The target is a JetD domain-containing protein from Gammaproteobacteria, part of the Wadjet anti-phage system, and its sequence may cover only one domain: MLPFKRIRLTTSELAETSLPGSRLLVVENEQCVHLLPETLPDTLAVLGAGLDLQWLASAHLAGKQIAYWGDMDTWGLLMLARARHHQPAVEALLMDRELFDQHSLGSAVVEPAKAQELAPEGLMTDEADFYRYLLAQERGRLEQEYLPRRQVEQAISKWFGESVAPAHPERTA

The starting binder is a nanobody, numbered sequentially along its chain rather than by an antibody convention: EVQLVESGGGVVQPGGSLRLSCVASRISFRNYLMAWYRQTPGNQRDWLATISDGIPLAYADSVKGRFTVSRDNAKNTVYLQMNSLRPEDTALYYCRDGSRHYWGQGTLVTVSS

Predicted complex (target, then binder):
């Protein structure tokens, strides 16, 4: 899979298409393509996912390792929960309170409209606590593109590295 | 750092059962997303099941009805009960911390036909 091949697809086309690779990285904001590593071994990145995540339920995705990376705001966490509703295997990437707090002073802005009052179903306890924290912040939105490239690259590499190792630590069948 | 240690693998006959365990070394935030995967020869790791607080239990279609994931938070342990095992279930089984992106070392299950 070449990480530079960019194809625009509808969500219907995504749902109907067998996607290559063992890993899927879903990125909310397509402008974040410049933050991704130059190579994404055995991984397809889908950027600009928007609000329509029903395609994540596709049987073509069975077995894949899947991550979601969105803005750190109430909408981003709602969309994480929505992604898990469609695809229970989804893991959050770069969406946690510690990372938010590292960058909030310099880069957080007001979230123009909050997603909902209660933390959405489908968030883990720490993620729901983070949702409530963001809901209480005057400047409760940290956009993906304001994260340093090195931090993004390190997080993606950690998510890959152990799952990509072709020689498994101990055993082969 | 989170360390995950799987155990309970072994050799069983078709139709048999095994219970896998995964012990996590850290408990400060014990509501992490935990999952089971398996890897067959020549293939990628496949997701099997996910368990977390706040998220309904979920299973891959290939194991639904035969496998059950559970958690004992007091022991910081996740279990995979595997019933009605088939030769196709022969694989290296991995525990995953999906919140902090750690893998265990794996435990081998062999179903002899």
């Amino acid at each position: 899979m070449l990480p530079f091949k960019r194809i625009r697809l509808t969500t219907s086309e995504l749902a109907e298409t067998s996607l290559p690779g063992s890993r899927l990285l879903v990125v909310e904001n397509e402008q974040c393509v410049h933050l991704l590593p130059e190579t994404l071994p055995d991984t397809l990145a889908v950027l600009g996912a928007g609000l329509d995540l029903q395609w994540l339920a596709s049987a073509h995705l069975a077995g894949k390792q899947i991550a979601y990376w969105g803005d750190m705001d109430t909408w981003g966490l709602l969309m994480l929960a929505r992604a898990r509703h469609h695809q229970p295997a989804v893991e959050a990437l770069l969406m946690d309170r510690e990372l938010f707090d590292q960058h909030s002073l310099g880069s957080a802005v007001v979230e123009p409209a909050k997603a909902q009052e209660l933390a959405p179903e489908g968030l883990m306890t720490d993620e729901a606590d983070f949702y409530r924290y963001l809901l209480a912040q005057e400047r409760g939105r940290l956009e993906q593109e304001y994260l340093p490239r090195r931090q993004v690259e390190q997080a993606i590499s950690k998510w890959f590295g152990e799952s990509v190792a072709p020689a498994h630590p101990e055993r082969t069948a | 750092e989170v360390q995950l240690v799987e155990s309970g693998g072994g050799v069983v006959q078709p139709g048999g059962s095994l219970r896998l365990s995964c012990v996590a070394s850290r408990i400060s935030f014990r509501n992490y997303l935990m999952a089971w995967y398996r890897q067959t020869p020549g293939n990628q790791r496949d997701w099997l099941a996910t368990i977390s607080d706040g998220i309904p239990l979920a299973y891959a279609d290939s194991v639904k009805g035969r496998f059950t994931v559970s958690r004992d938070n007091a022991k910081n342990t996740v279990y995979l009960q595997m019933n009605s095992l088939r030769p196709e279930d022969t694989a290296l089984y991995y525990c995953r911390d999906g919140s902090r992106h750690y893998w265990g070392q794996g435990t081998l299950v062999t179903v002899s036909s």

The site on the target includes a loop and the start of a helix running from G122 to D126, a stretch from P88 to L93 that passes from loop into strand, and the helical residues K158 and W159. In the starting design, binder L33 and S52 rest against target M124, and the backbone of binder G54 hydrogen-bonds to that of target G122. Binder W47 and A58 lie against target P88, while binder R96 and H101 make polar contacts with target E91.

All structures and outcomes here are computed, and none has been confirmed by experiment. Each round mutates the running best, initially the starting design, and is compared with it.

## Round 1: CDR2 and CDR3

What happens when both glycines are replaced in G54A+G98K?

Result: a large predicted loss, and the starting design remains the running best. Binder G54 makes the backbone hydrogen bond to target G122, whereas G98 only grazes target E91. The variant has no reliable pose, so its contacts cannot be read. Alanine may restrict a backbone shape that glycine allows, or lysine may fit poorly despite the nearby acid, but the two effects cannot be separated.

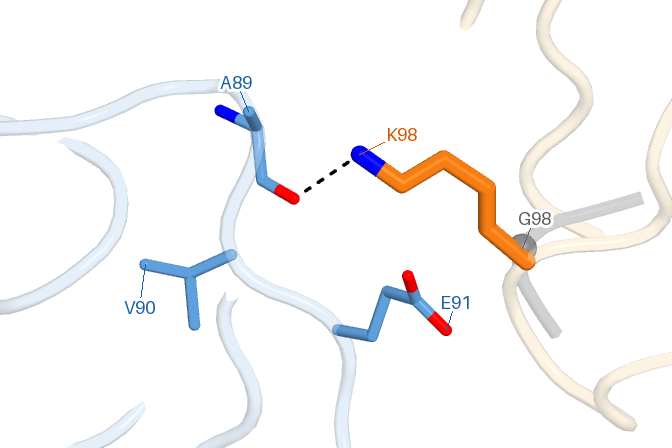
G98K near target A89, V90 and E91, with the old side chain in gray, the new one in orange and target residues in blue. Only one of the repeated predictions is pictured each time, with dashes for its possible hydrogen bonds; only those that persist from model to model count as bonds in the text.

## Round 2: CDR1

How does the design respond to F29S, which swaps an aromatic ring for a small polar group?

Result: predicted affinity decreases sharply, and the mutation is dropped. Binder F29 has no consistent contact with the target, yet the serine variant cannot be placed with confidence. Contacts do not explain this. A phenylalanine here often tucks into the nanobody itself, so it may support the shape of CDR1.

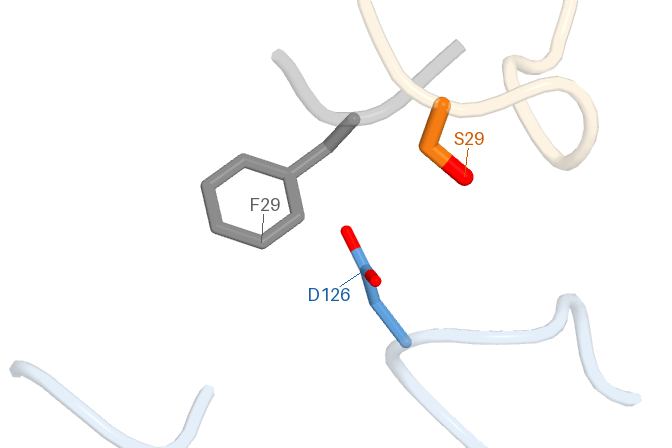
F29S with target D126, the variant laid onto the earlier design's pose.

## Round 3: CDR3

What does the larger, hydrophobic side chain of S99L do?

Result: the variant outperforms the starting design in silico and becomes the running best. Serine and leucine both merely brush target M124, so the visible changes lie elsewhere. Binder N31 now packs against target D126 and hydrogen-bonds to it, and binder L33 reaches target E91. Binder H101 loses its hydrogen bond to the backbone of target A92, and binder Y102 leaves target K158. Leucine may help indirectly, by changing how the loops settle.

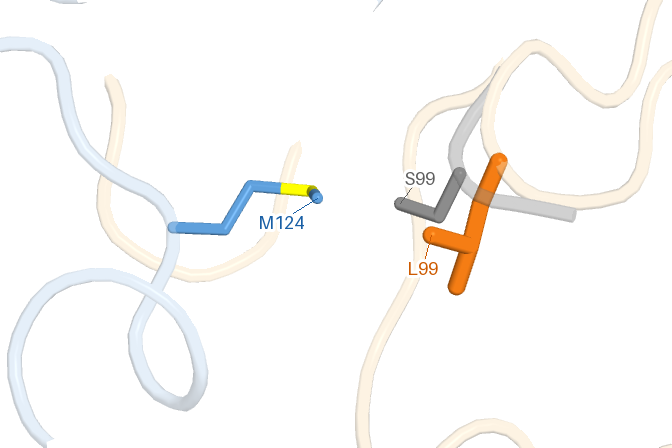
S99L beside target M124.

## Round 4: CDR3

With L99 in place, what comes of G98L+H101F?

Result: a large predicted gain, and both mutations join the running best. Where G98 hardly reaches target E91, L98 packs against both A89 and E91. F101 gives up the histidine's hydrogen bond to E91, keeps its packing on target E91, K158 and W159, and adds L93. Nonpolar side chains plausibly suit this patch because even glutamate and lysine offer carbon stems to lie against.

The pose also shifts. Binder N31 gains packing on target T125 and hydrogen bonds to the backbone of T125 and D126. Binder L33 leaves E91, I55 leaves target L123, and D53 loses a backbone-to-backbone bond with T125. Neither mutation is tested alone, so the credit belongs to the pair.

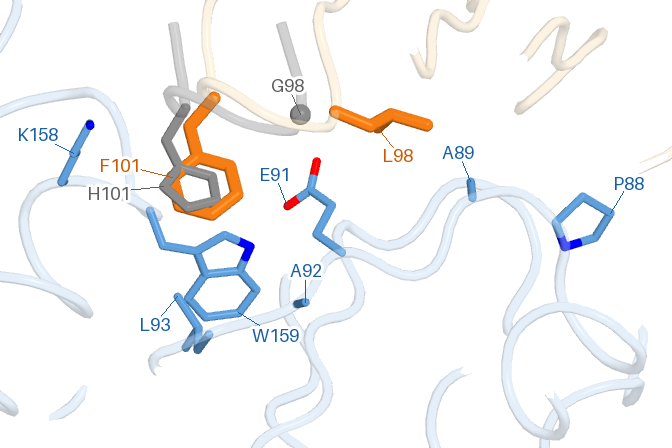
G98L+H101F among target P88, A89, E91, A92, L93, K158 and W159.

## Round 5: CDR1

How does L33M, an exchange of one hydrophobic residue for another, fare?

Result: the variant is much less likely to bind, by the model, and L33 stays. The leucine packs on target M124, but with methionine no dependable pose emerges. This suggests that hydrophobicity is not enough here, and that leucine's compact, branched shape fits better than a longer, flexible chain.

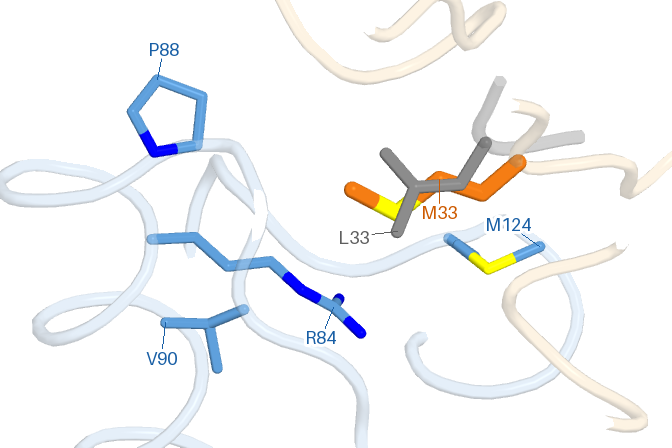
L33M near target R84, P88, V90 and M124.

## Round 6: CDR1 and CDR2

What is the effect of L33F+I55M?

Result: the pair underperforms badly in silico and is set aside. In the running best, binder L33 and I55 both touch target M124, and I55 also lies on G122. The variant's placement is uncertain. Reshaping both side chains may spoil the fit around M124, though this round cannot assign the loss to either.

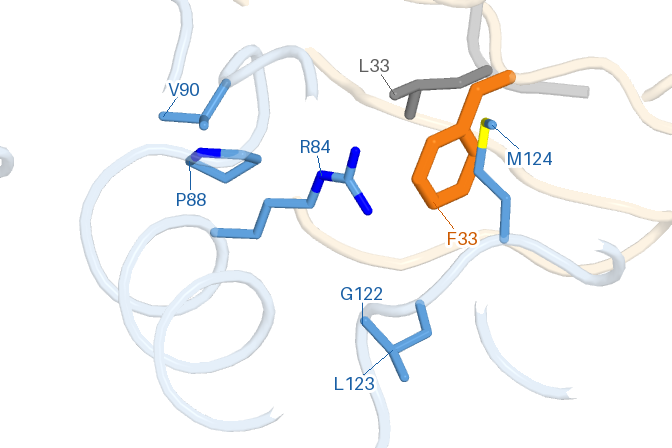
L33F near target R84, P88, V90, G122, L123 and M124.

## Round 7: CDR1

And what does L33F do by itself?

Result: a large predicted loss, leaving the running best unchanged. Leucine's packing on target M124 again gives way to an unreliable pose, so L33F can cause a loss without I55M. Taken with L33M, this points to a space that suits leucine more closely than either a ring or a longer chain.

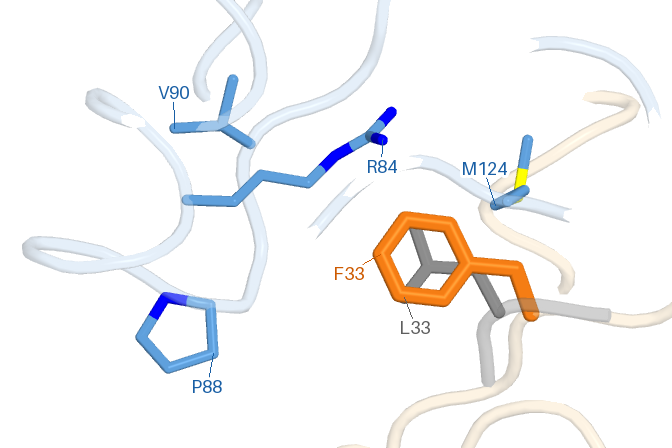
L33F with target R84, P88, V90 and M124.

## Round 8: CDR3

What follows from adding a positive charge with L99K?

Result: predicted affinity decreases, and L99 is retained. In the running best, L99 packs on target M124. Lysine keeps that contact and adds a salt bridge to target D126. However, the pose shifts: binder I55 picks up target L123, while binder N31 loses its packing on T125 and its hydrogen bonds to the backbone of T125 and D126. The salt bridge appears not to repay what CDR1 gives up.

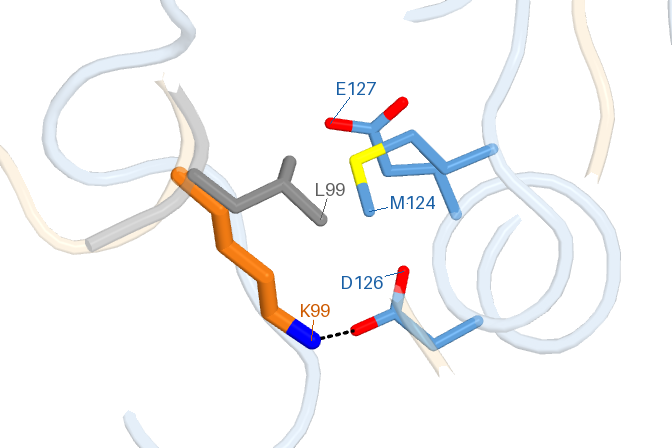
L99K with target M124, D126 and E127.

## Round 9: CDR1 and CDR3

How do the two behave together in L33F+L99K?

Result: a steep predicted loss, and neither is kept. Binder F33 touches target R84 and L123 as well as leucine's partner M124, and K99 again packs on M124 and pairs with D126. In the shifted pose, binder N31 loses its hydrogen bonds to the backbone of T125 and D126 and to the D126 side chain. Extra contacts at the mutated positions need not make a better interface.

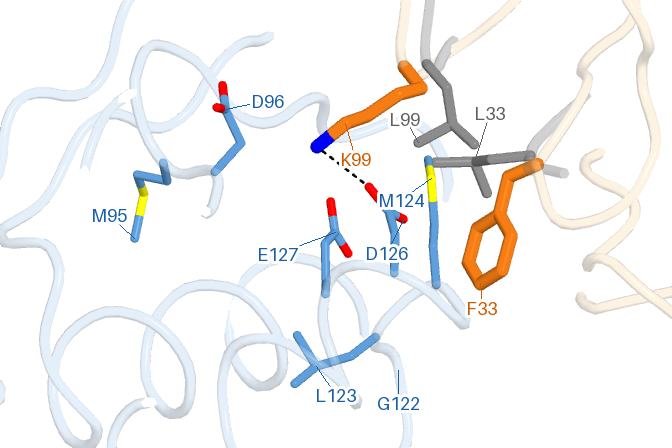
L33F+L99K with target M95, D96, G122, L123, M124, D126 and E127.

## Round 10: CDR3

What changes when L98F puts a ring in place of leucine?

Result: by the model, binding becomes far less likely, so L98 remains. Leucine lies against target A89 and E91, whereas the phenylalanine variant finds no convincing pose. The position accepts more bulk than glycine, but a rigid ring may be too large or the wrong shape.

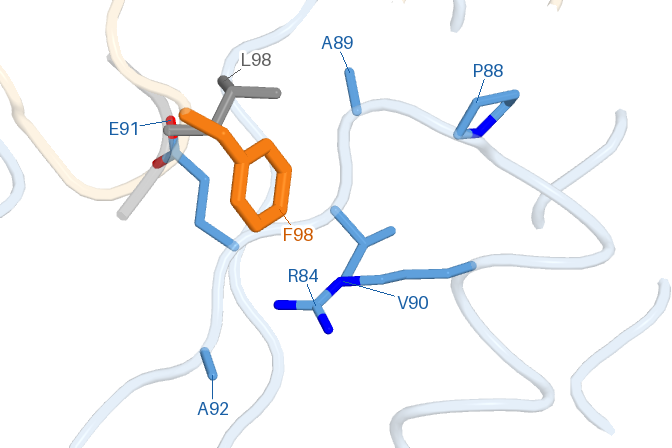
L98F, laid onto the earlier design's pose, with target R84, P88, A89, V90, E91 and A92.

## Round 11: CDR2 and CDR3

How does I55M+L99K compare with the running best?

Result: it underperforms by a wide margin in silico and is discarded. Binder I55 packs on target G122 and M124, but M55 holds no lasting contact. K99 keeps the M124 contact and forms its salt bridge to D126. As the pose moves, binder S52 and D53 come off M124, and G54 loses its backbone bond to G122. Because L99K alone costs less, I55M probably adds to the loss by loosening CDR2.

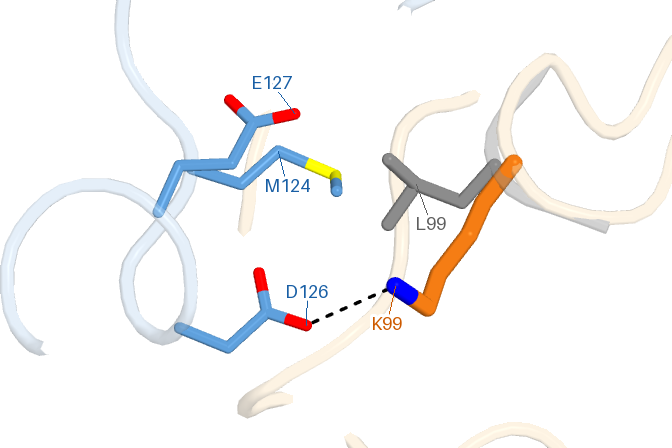
L99K beside target M124, D126 and E127.

## Round 12: CDR3

What does Y102Q do at the end of this loop?

Result: predicted affinity falls greatly, and Y102 stays. Neither the tyrosine in the running best nor the glutamine contacts the target consistently, so contacts offer no explanation. The ring might help hold CDR3 in shape.

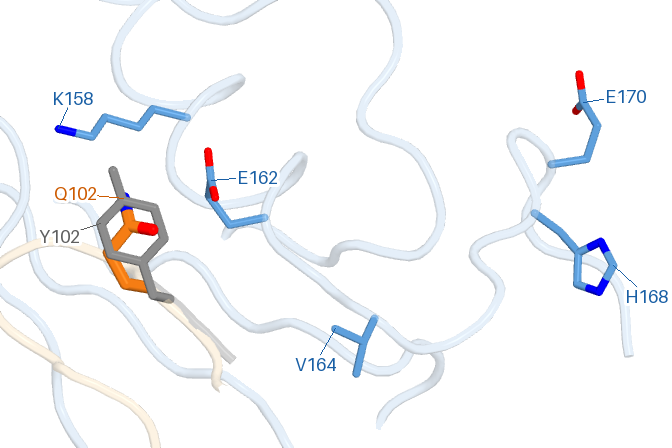
Y102Q with target K158, E162, V164, H168 and E170.

## Round 13: CDR1

What happens when F29S+L33F changes the same loop twice?

Result: a large predicted loss, with no change to the running best. Binder position 29 stays clear of steady target contact, and F33 adds target R84 to the M124 contact. The pose shifts, binder N31 and D53 lose their hydrogen bonds to the backbone of target T125, and D53 leaves M124. Each mutation has also lost on its own, and nothing suggests that one offsets the other.

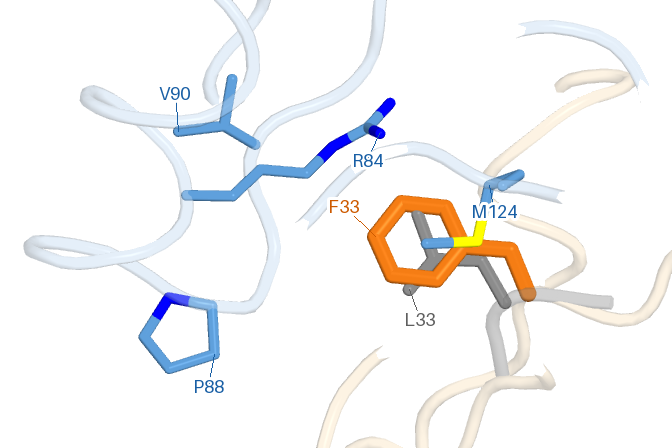
L33F among target R84, P88, V90 and M124.

## Round 14: CDR1 and CDR2

How does L33M+D53N, which includes the removal of a negative charge, turn out?

Result: the variant is far less likely to bind, by the model, and is not carried forward. Binder L33 and D53 both pack on target M124, and D53 hydrogen-bonds to the side chain and backbone of T125. The variant has no trustworthy pose. Since L33M alone causes a large loss, little can be inferred about D53N.

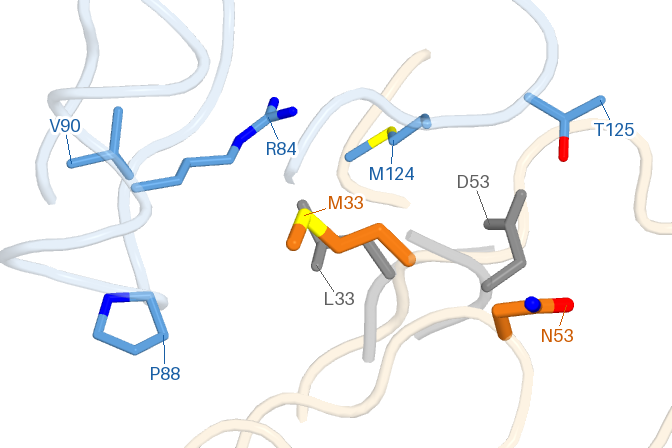
L33M+D53N with target R84, P88, V90, M124 and T125.

## Round 15: CDR3

What do two arginines do in L99R+F101R?

Result: predicted affinity drops heavily, and both are rejected. Binder L99 packs on target M124, and F101 on E91, L93, K158 and W159. With the arginines, the model cannot settle on a pose. Charged groups may sit poorly against these largely nonpolar contacts, and R101 could be repelled by K158, but the share of each mutation is unknown.

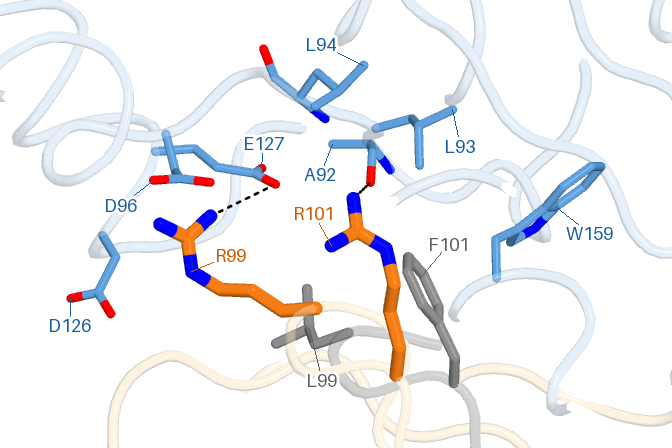
L99R+F101R with target A92, L93, L94, D96, D126, E127 and W159.

## Round 16: CDR1 and CDR2

What is the outcome of enlarging two polar residues with N31Y+S52R?

Result: a large predicted loss, and the running best stands. Binder N31 packs on and hydrogen-bonds to target T125 and D126, while S52 sits against M124. No secure pose remains after the change. Tyrosine cannot reproduce asparagine's amide bonding, and arginine may crowd M124, so either or both could be responsible.

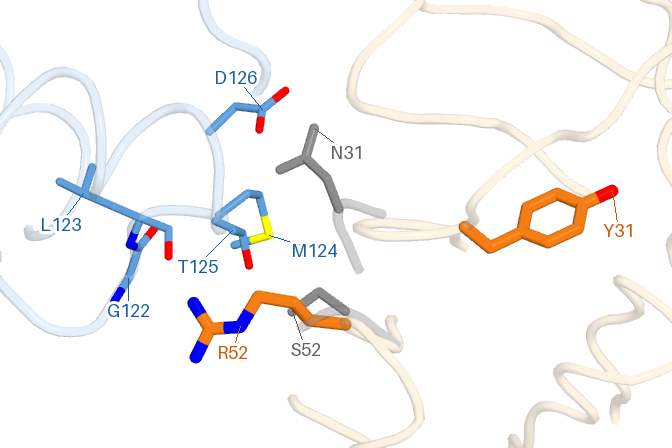
N31Y+S52R, laid onto the earlier design's pose, with target G122, L123, M124, T125 and D126.

## The final design

The best design overall comes from round 4 and carries G98L+S99L+H101F. It far outperforms the starting design in silico, and its interface is predicted with confidence.

Its sequence is: EVQLVESGGGVVQPGGSLRLSCVASRISFRNYLMAWYRQTPGNQRDWLATISDGIPLAYADSVKGRFTVSRDNAKNTVYLQMNSLRPEDTALYYCRDLLRFYWGQGTLVTVSS

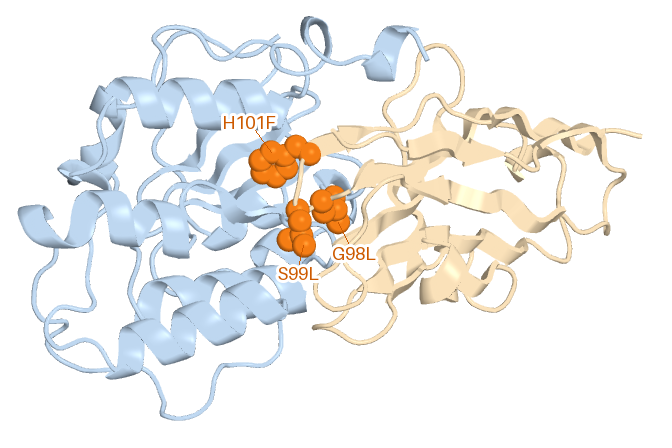
The final complex, with the target in pale blue, the binder in pale orange and the side chains that differ from the start as orange spheres.

## What this target wants

The predictions favor a hydrophobic CDR3. Binder L98 covers target A89 and E91, F101 lies on E91, L93, K158 and W159, and L99 meets M124. Beside them, binder R96 supplies a salt bridge to target E91, and W47, T50 and A58 rest on P88, although these positions are never varied.

Around target M124, the predictions favor branched side chains, with leucine at binder position 33 and probably isoleucine at 55. The best design also keeps small residues at 52 and 54, with G54 bonded to the backbone of target G122, and short polar residues at 31 and 53, which hydrogen-bond to the T125–D126 segment. Those four positions are changed only in combinations, so their individual requirements are less certain.

The predictions argue against methionine or phenylalanine at binder position 33, phenylalanine at 98, and positive charge at 99, even when it forms a salt bridge to target D126. They also favor keeping the aromatic F29 and Y102, whose replacement is costly although neither steadily touches the target in the best design.